# Nanobody substitutions at the surface of a bacterial lipoprotein

A tryptophan on one strand of the target, a lipoprotein from Gammaproteobacteria, lay where the nanobody's CDR1 and CDR3 met the site. Around it were other aromatic side chains, several charged residues and a loop with accessible backbone. The structures and binding outcomes described here all came from prediction, and none was measured.

Target sequence: MKKLLAVCVIGLASFLSGCGDDGIYGSYVNKQYGVKLDVQKDVIKFRDSVFTVKEWDESKKPVYIARTQNKDLGSWTFKIEKVKQGVVYQGAVFEKD

Starting nanobody: QWQLVESGGGLVQAGGSLRLSCTASGFTVSKVNMGWYRQTAGNEREWVAFIDPDGEINYADSVEGRFTISRDNAKNTVYLQMNSLKPEDTAVYYCAAKRMNYAGLRIERYWGQGTPVTVSS

Here is the predicted structure of the unmutated complex.
């Protein structure tokens, strides 16, 4: 993986390297309980629920904060910390799936 | 064991104000996601306002600017100040508490009995 060159757009193969944080979007699973957390720009899926993202606050990296709304559950704020193997949410580790 | 008791509902003329209260027992309101829902006959409950443990507040678009959620930790109570009331705000208002149950990563939800609000035109 190498070399090259970044989350930054320019001149790169399938991976951006050298530009810092790889971002938070991805599919993760807590292995202890088998619980999935799928993080996308516009949607977070957690267990059986789908949350529409209204706003991201990325000013406190490696913590990413999403203000969301769900039709049945109402507003819910996800505070998700990016770590090497995945993310931490609510004190539980979710490994990249 | 977790209980929520709403009060403050009633009949009010359009343009008027009401303040709803929700007193909790069995848990501390500042440690959970607290909020209000409302329900009209024949419809699903809709969320209205929430305040989380960090103090972040969210409103449904239909009430933003008119309703204010607040929390008094000393009284273990959450309030909904409803101003500029419209007939469309007529509903049963429910206090709700939501928390993550760490021992399964489940969102648990608890309800009060509801307090009716009628806004006459």
């Amino acid at each position: 993986m190498k070399k090259l060159l970044a989350v930054c757009v320019i001149g790169l193969a399938s991976f951006l390297s050298g530009c810092g944080d790889d971002g938070i979007y991805g599919s993760y699973v807590n292995k202890q309980y088998g619980v999935k957390l799928d993080v996308q720009k516009d949607v977070i899926k957690f267990r059986d629920s789908v949350f529409t993202v209204k706003e991201w606050d990325e000013s406190k990296k490696p913590v990413y904060i999403a203000r969301t709304q769900n039709k049945d559950l109402g507003s819910w704020t996800f505070k998700i910390e990016k770590v090497k193997q995945g993310v931490v949410y609510q004190g539980a580790v979710f490994e990249k799936d | 064991q977790w209980q929520l008791v709403e009060s403050g509902g009633g009949l009010v003329q359009a343009g008027g104000s009401l303040r709803l209260s929700c007193t909790a027992s069995g848990f501390t309101v500042s440690k959970v996601n607290m909020g209000w829902y409302r329900q009209t006959a024949g419809n699903e409950r809709e969320w209205v306002a929430f305040i989380d443990p960090d103090g972040e507040i969210n409103y449904a678009d239909s009430v933003e600017g008119r309703f204010t959620i607040s929390r008094d930790n000393a009284k273990n109570t959450v309030y909904l100040q409803m101003n500029s009331l419209k007939p469309e705000d007529t509903a049963v208002y429910y206090c709700a508490a939501k928390r993550m149950n760490y021992a399964g990563l489940r969102i648990e939800r608890y309800w009060g009995q509801g307090t009716p609000v009628t806004v006459s035109s």

Residues were numbered sequentially along each chain, with no antibody numbering scheme. Each variant was built on and compared with the reference, the best design up to that point. All substitutions were in the binder.

## D54T

In CDR2, D54 formed a salt bridge with target K79. Replacing it with threonine made predicted binding much weaker, and the start remained the reference. T54 found no lasting partner, and although binder E56 now paired with target R67, that did not compensate. Losing a carboxylate beside this basic part of the target was the likely cause.

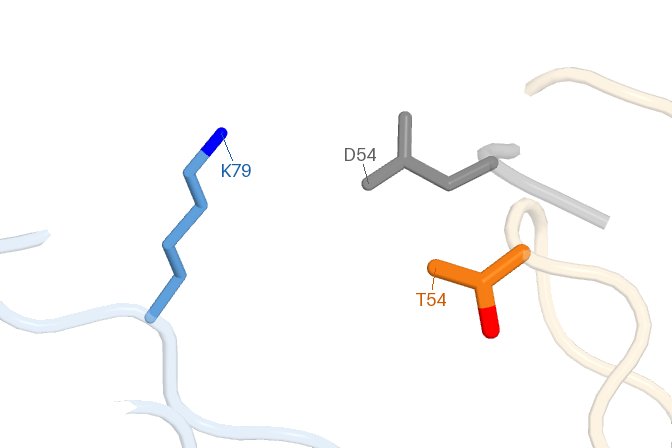
D54T beside target K79, with the old side chain in gray, the new one in orange and the target in blue. Each close-up shows one of several predicted models, with close polar atoms joined by dashes; the text goes by what most predictions agree on, which may be fewer bonds.

## R106S

R106 in CDR3 lay against target R47, despite their shared positive charge. The serine variant was a poorer predicted binder and was dropped. S106 still touched R47, and the backbone of binder L105 gained a hydrogen bond to it. The surface of a large side chain was probably worth more here than relief from charge repulsion.

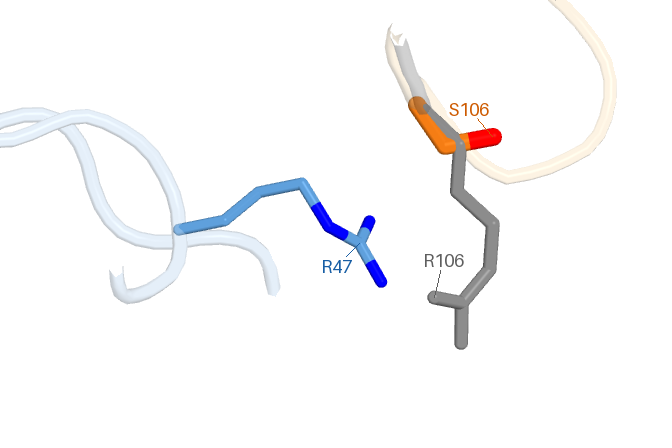
R106S next to target R47.

## L105T

L105 in CDR3 sat in a largely hydrophobic pocket formed by target N30, Y33, V35, A92 and F94. Threonine was predicted to weaken binding greatly, so leucine stayed. The variant could not be placed reliably on the target, leaving no new contacts to interpret. A shorter, polar, beta-branched side chain presumably filled the pocket poorly.

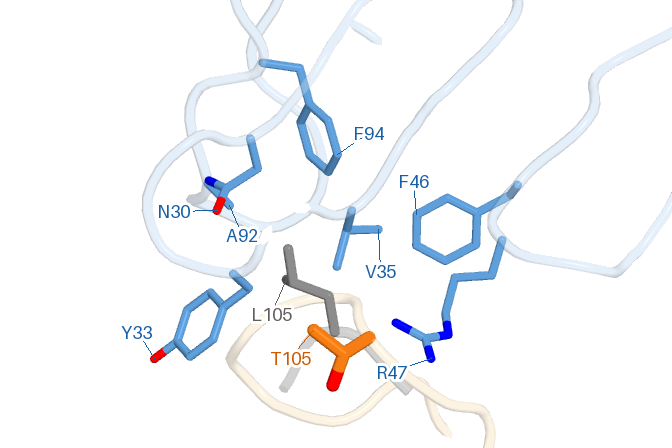
L105T among target N30, Y33, V35, F46, R47, A92 and F94.

## M100F

M100, also in CDR3, rested against target F46, Y89 and Q90. With phenylalanine, predicted binding was stronger, and this variant became the reference. F100 kept the same neighbours, while binder E56 picked up a salt bridge to target R67. A rigid ring likely suited this aromatic patch better than a flexible methionine did.

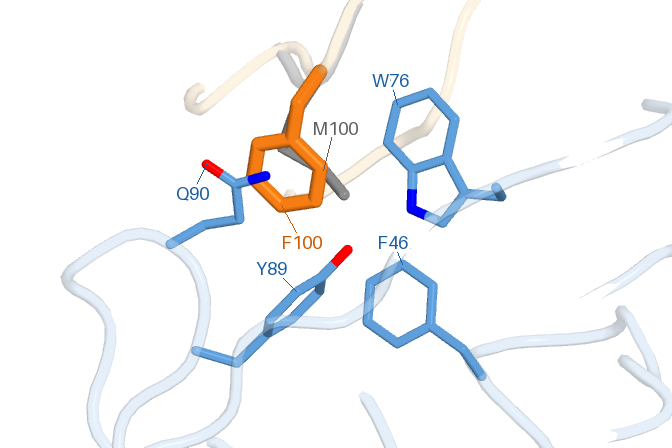
M100F with target F46, W76, Y89 and Q90.

## K98Y

K98 in CDR3 donated hydrogen bonds to the backbone of target L73 and S75 and leaned on L73 and W76. Tyrosine was expected to reduce affinity sharply and was not kept. Y98 preserved those contacts except the bond to S75, a residue that binder F50 now touched. The lost bond may have contributed, but a bulky, rigid ring may simply have fitted badly in this space.

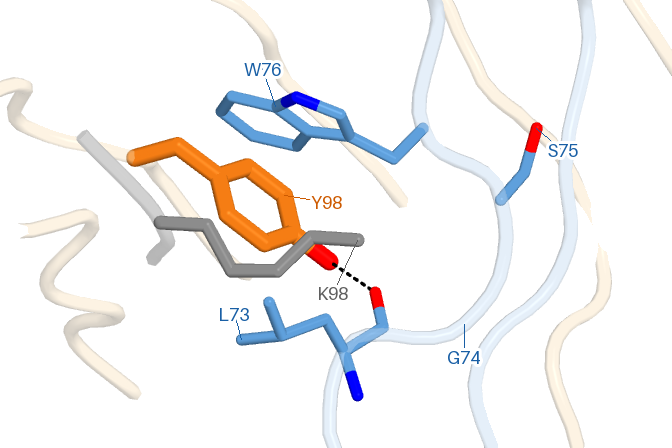
K98Y alongside target L73, G74, S75 and W76.

## R109K

Near the end of CDR3, R109 hydrogen-bonded to the backbone of target D72 and covered L73. Lysine left predicted binding much reduced, and arginine was retained. K109 had the same charge and made the same kinds of contact, so the contacts did not explain the loss. One possibility was that the flat guanidinium group lay against the loop better than a small amine could.

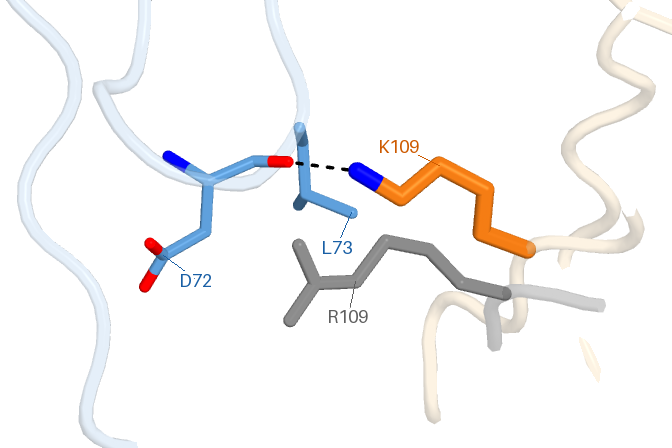
R109K beside target D72 and L73.

## D52E

D52 in CDR2 only grazed target T77. Lengthening it to glutamate improved predicted binding, and the substitution was carried forward. E52 formed a salt bridge with target R67 and a hydrogen bond with T77. Binder D54 also paired with R67, while binder E56 gave up its own salt bridge there. The extra methylene apparently brought the carboxylate within reach of useful partners.

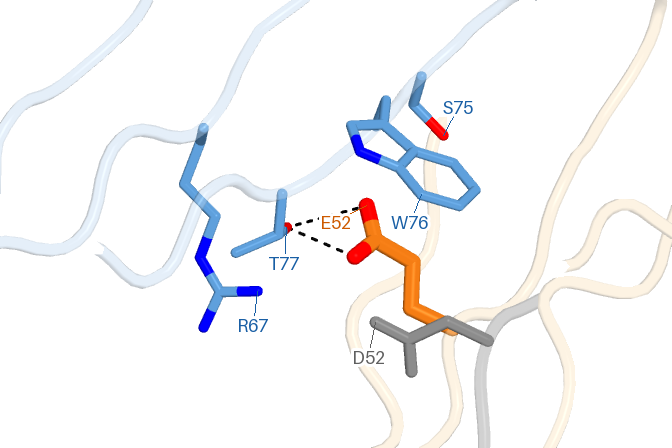
D52E with target R67, S75, W76 and T77.

## L105I

Isoleucine replaced L105 in the pocket lined by target N30, Y33, V35, A92 and F94. Predicted binding was weaker, and the reference stood. I105 kept Y33, V35 and F94, reached target F46 and made a backbone hydrogen bond to R47, but lost N30 and A92. Because the isomers share size and hydrophobicity, the position of the branch probably made the difference.

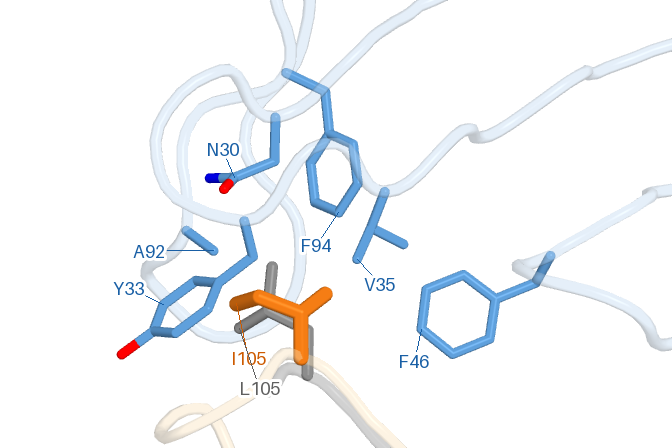
L105I among target N30, Y33, V35, F46, A92 and F94.

## R99L

R99 in CDR3 made only glancing contact with target W76. With leucine, predicted binding was essentially unchanged, so the reference kept arginine. L99 was just as marginal to W76, suggesting that this side chain contributed little to the interface.

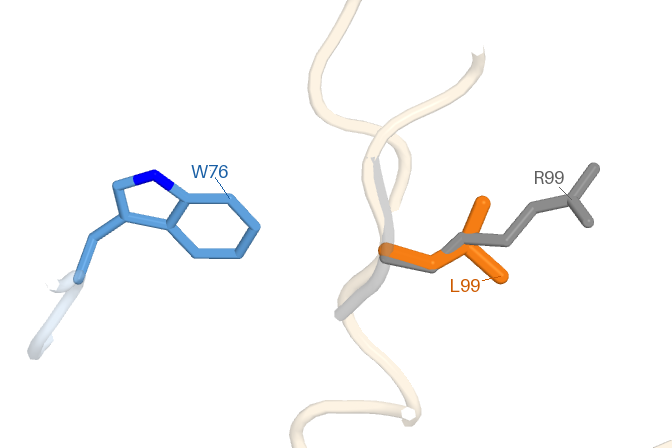
R99L near target W76.

## N58Y

N58 in CDR2 lay against target S75. The tyrosine variant was a comparable predicted binder and was not adopted. Y58 still met S75, while binder E52 gained a hydrogen bond to that serine and binder F100 touched target W76. The ring itself found no new partner, which may explain why its size brought no benefit.

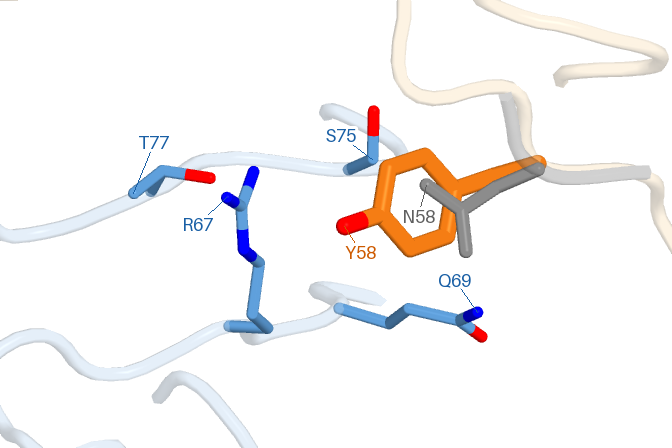
N58Y with target R67, Q69, S75 and T77.

## E56Y

E56 in CDR2 still touched target R67, though no longer through a salt bridge. Tyrosine here was expected to enhance affinity, and it entered the reference. Y56 lay against R67. Elsewhere, binder F50 and E52 engaged target S75, and binder N58 hydrogen-bonded to target K54. With E52 and D54 already pairing with the arginine, an aromatic face was plausibly more useful than another acid, offering a cation–π interaction and less crowding of negative charge.

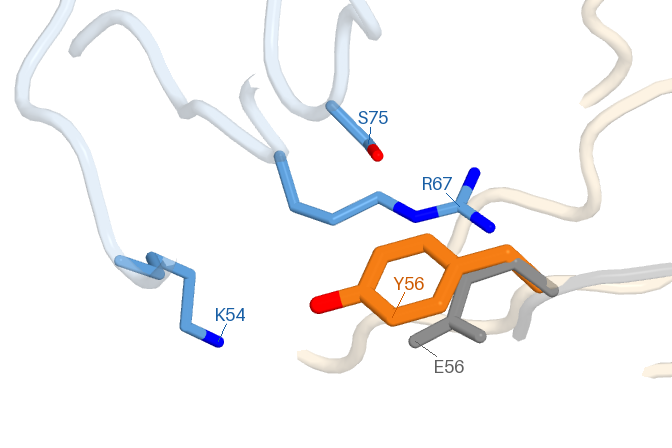
E56Y with target K54, R67 and S75.

## Y102I

Y102 in CDR3 rested on target Q90 and hydrogen-bonded to it. Isoleucine made little difference to predicted binding and was not carried forward. I102 merely brushed target Y33, Q90 and G91, so the tyrosine's contacts seemed to be dispensable.

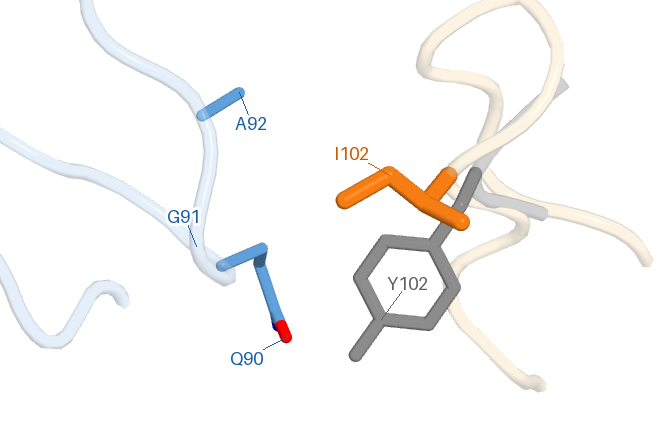
Y102I near target Q90, G91 and A92.

## K98V + Y102R

This variant changed K98, which bonded to the backbone of target L73 and S75 and touched W76, together with Y102, the partner of target Q90. The pair was predicted to strengthen binding and became the reference.

V98 kept contact with W76 without the backbone bonds, while R102 lay along Q90 and G91 and bonded to the Q90 backbone. Binder E52 settled against target S75 and W76, and binder I107 against L73, though framework Y37 lost its bond to the L73 backbone. Neither substitution was tested alone, so the gain could not be assigned to either. The lysine's hydrogen bonds were evidently not essential in this setting, which pointed toward bulk as the trouble with K98Y.

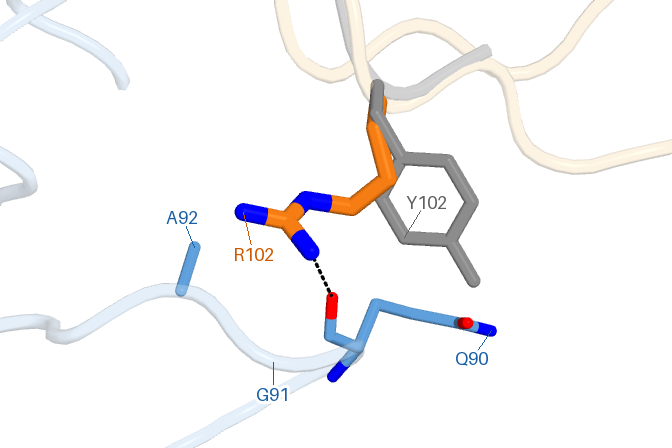
Y102R with target Q90, G91 and A92.

## R106W

Tryptophan replaced R106, which still lay against the like-charged target R47. Predicted binding stayed about the same, as did the reference. W106 maintained the R47 contact. Among other shifts, binder W47 and V98 gained contact with target L73, while binder E52 lost its hold on W76. Taken with R106S, this suggested that size mattered more than charge at this position.

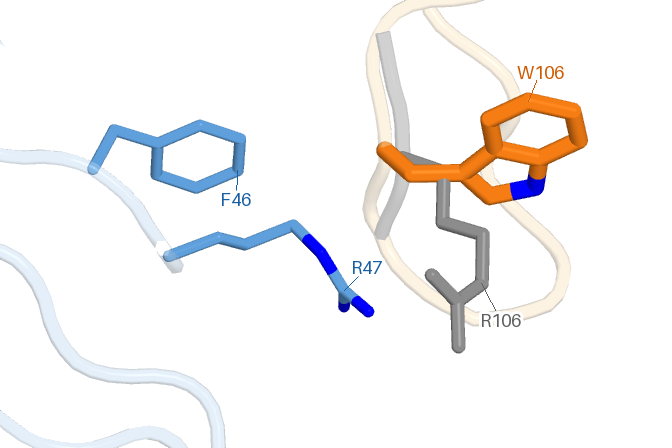
R106W beside target F46 and R47.

## R106W + I107V

The same substitution next to target R47 was combined with shortening I107, a CDR3 residue nestled among target F46, F51, L73 and W76. Predicted binding was reduced, and neither change was kept. W106 again touched R47, but V107 reached only L73 and W76, and binder E52 no longer lay against W76. Since R106W alone had been neutral, the likely cause was the missing methyl group at 107 and the lost contact with the phenylalanines.

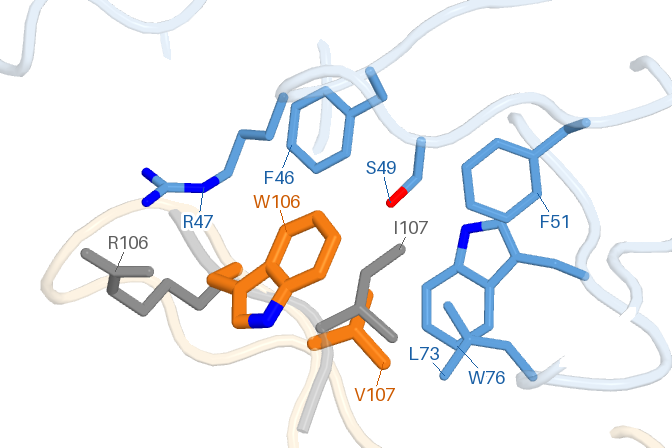
R106W + I107V with target F46, R47, S49, F51, L73 and W76.

## R109Y

In this reference, R109 bonded to the backbone of target D72 and lay across D72 and L73. Tyrosine left predicted affinity roughly level, so arginine remained. Y109 touched L73 but made no bond to D72. Binder W47 and V98 gained contact with L73 as binder I107 lost it. Lysine had kept the hydrogen bond and fared much worse, albeit in an earlier reference, so a broad, flat side chain may have mattered more than the bond.

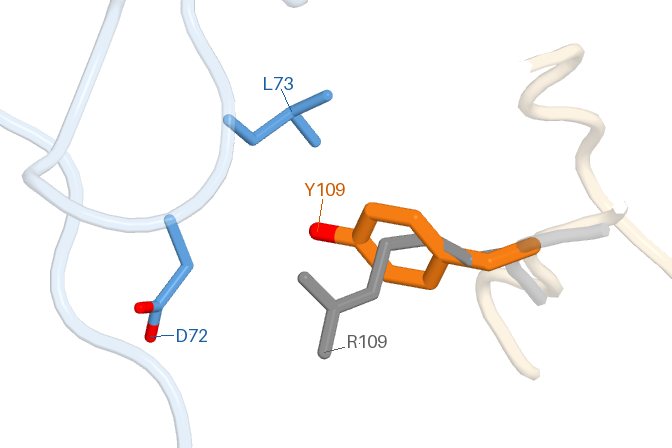
R109Y beside target D72 and L73.

## The final design

The best design carried D52E + E56Y + K98V + M100F + Y102R. Its predicted binding was much stronger than that of the start, and its interface was modelled with confidence.

Final nanobody: QWQLVESGGGLVQAGGSLRLSCTASGFTVSKVNMGWYRQTAGNEREWVAFIEPDGYINYADSVEGRFTISRDNAKNTVYLQMNSLKPEDTAVYYCAAVRFNRAGLRIERYWGQGTPVTVSS

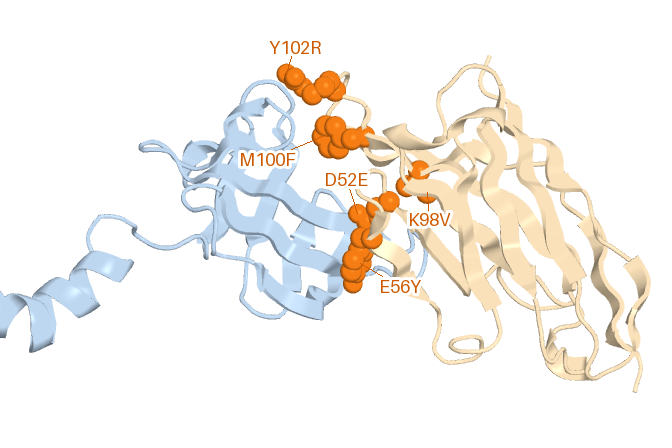
The whole final complex, with the target in pale blue, the binder in pale orange and the side chains that differ from the start as orange spheres.

## What the predictions favored

The predictions favored closely fitting hydrophobic side chains in CDR3: leucine at 105 in the pocket around target Y33, V35 and F94, phenylalanine at 100 against target F46 and Y89, and isoleucine at 107 reaching target F46, F51 and W76. Large side chains with flat ends suited both 106 (arginine or tryptophan, against target R47) and 109 (arginine or tyrosine, against target L73). Valine at 98 and arginine at 102 were favored as a pair.

In CDR2, the preferred arrangement surrounded target R67 with glutamate at 52, aspartate at 54 and tyrosine at 56. Binder N33, Y37, W47 and F50 also lined the interface but were never varied, while positions 58 and 99 tolerated the substitutions tried.

The changes to avoid, by these predictions, were removing the acid at 54, a bulky ring at 98, beta-branched residues at 105, a small side chain at 106, lysine at 109 and probably a shorter side chain at 107.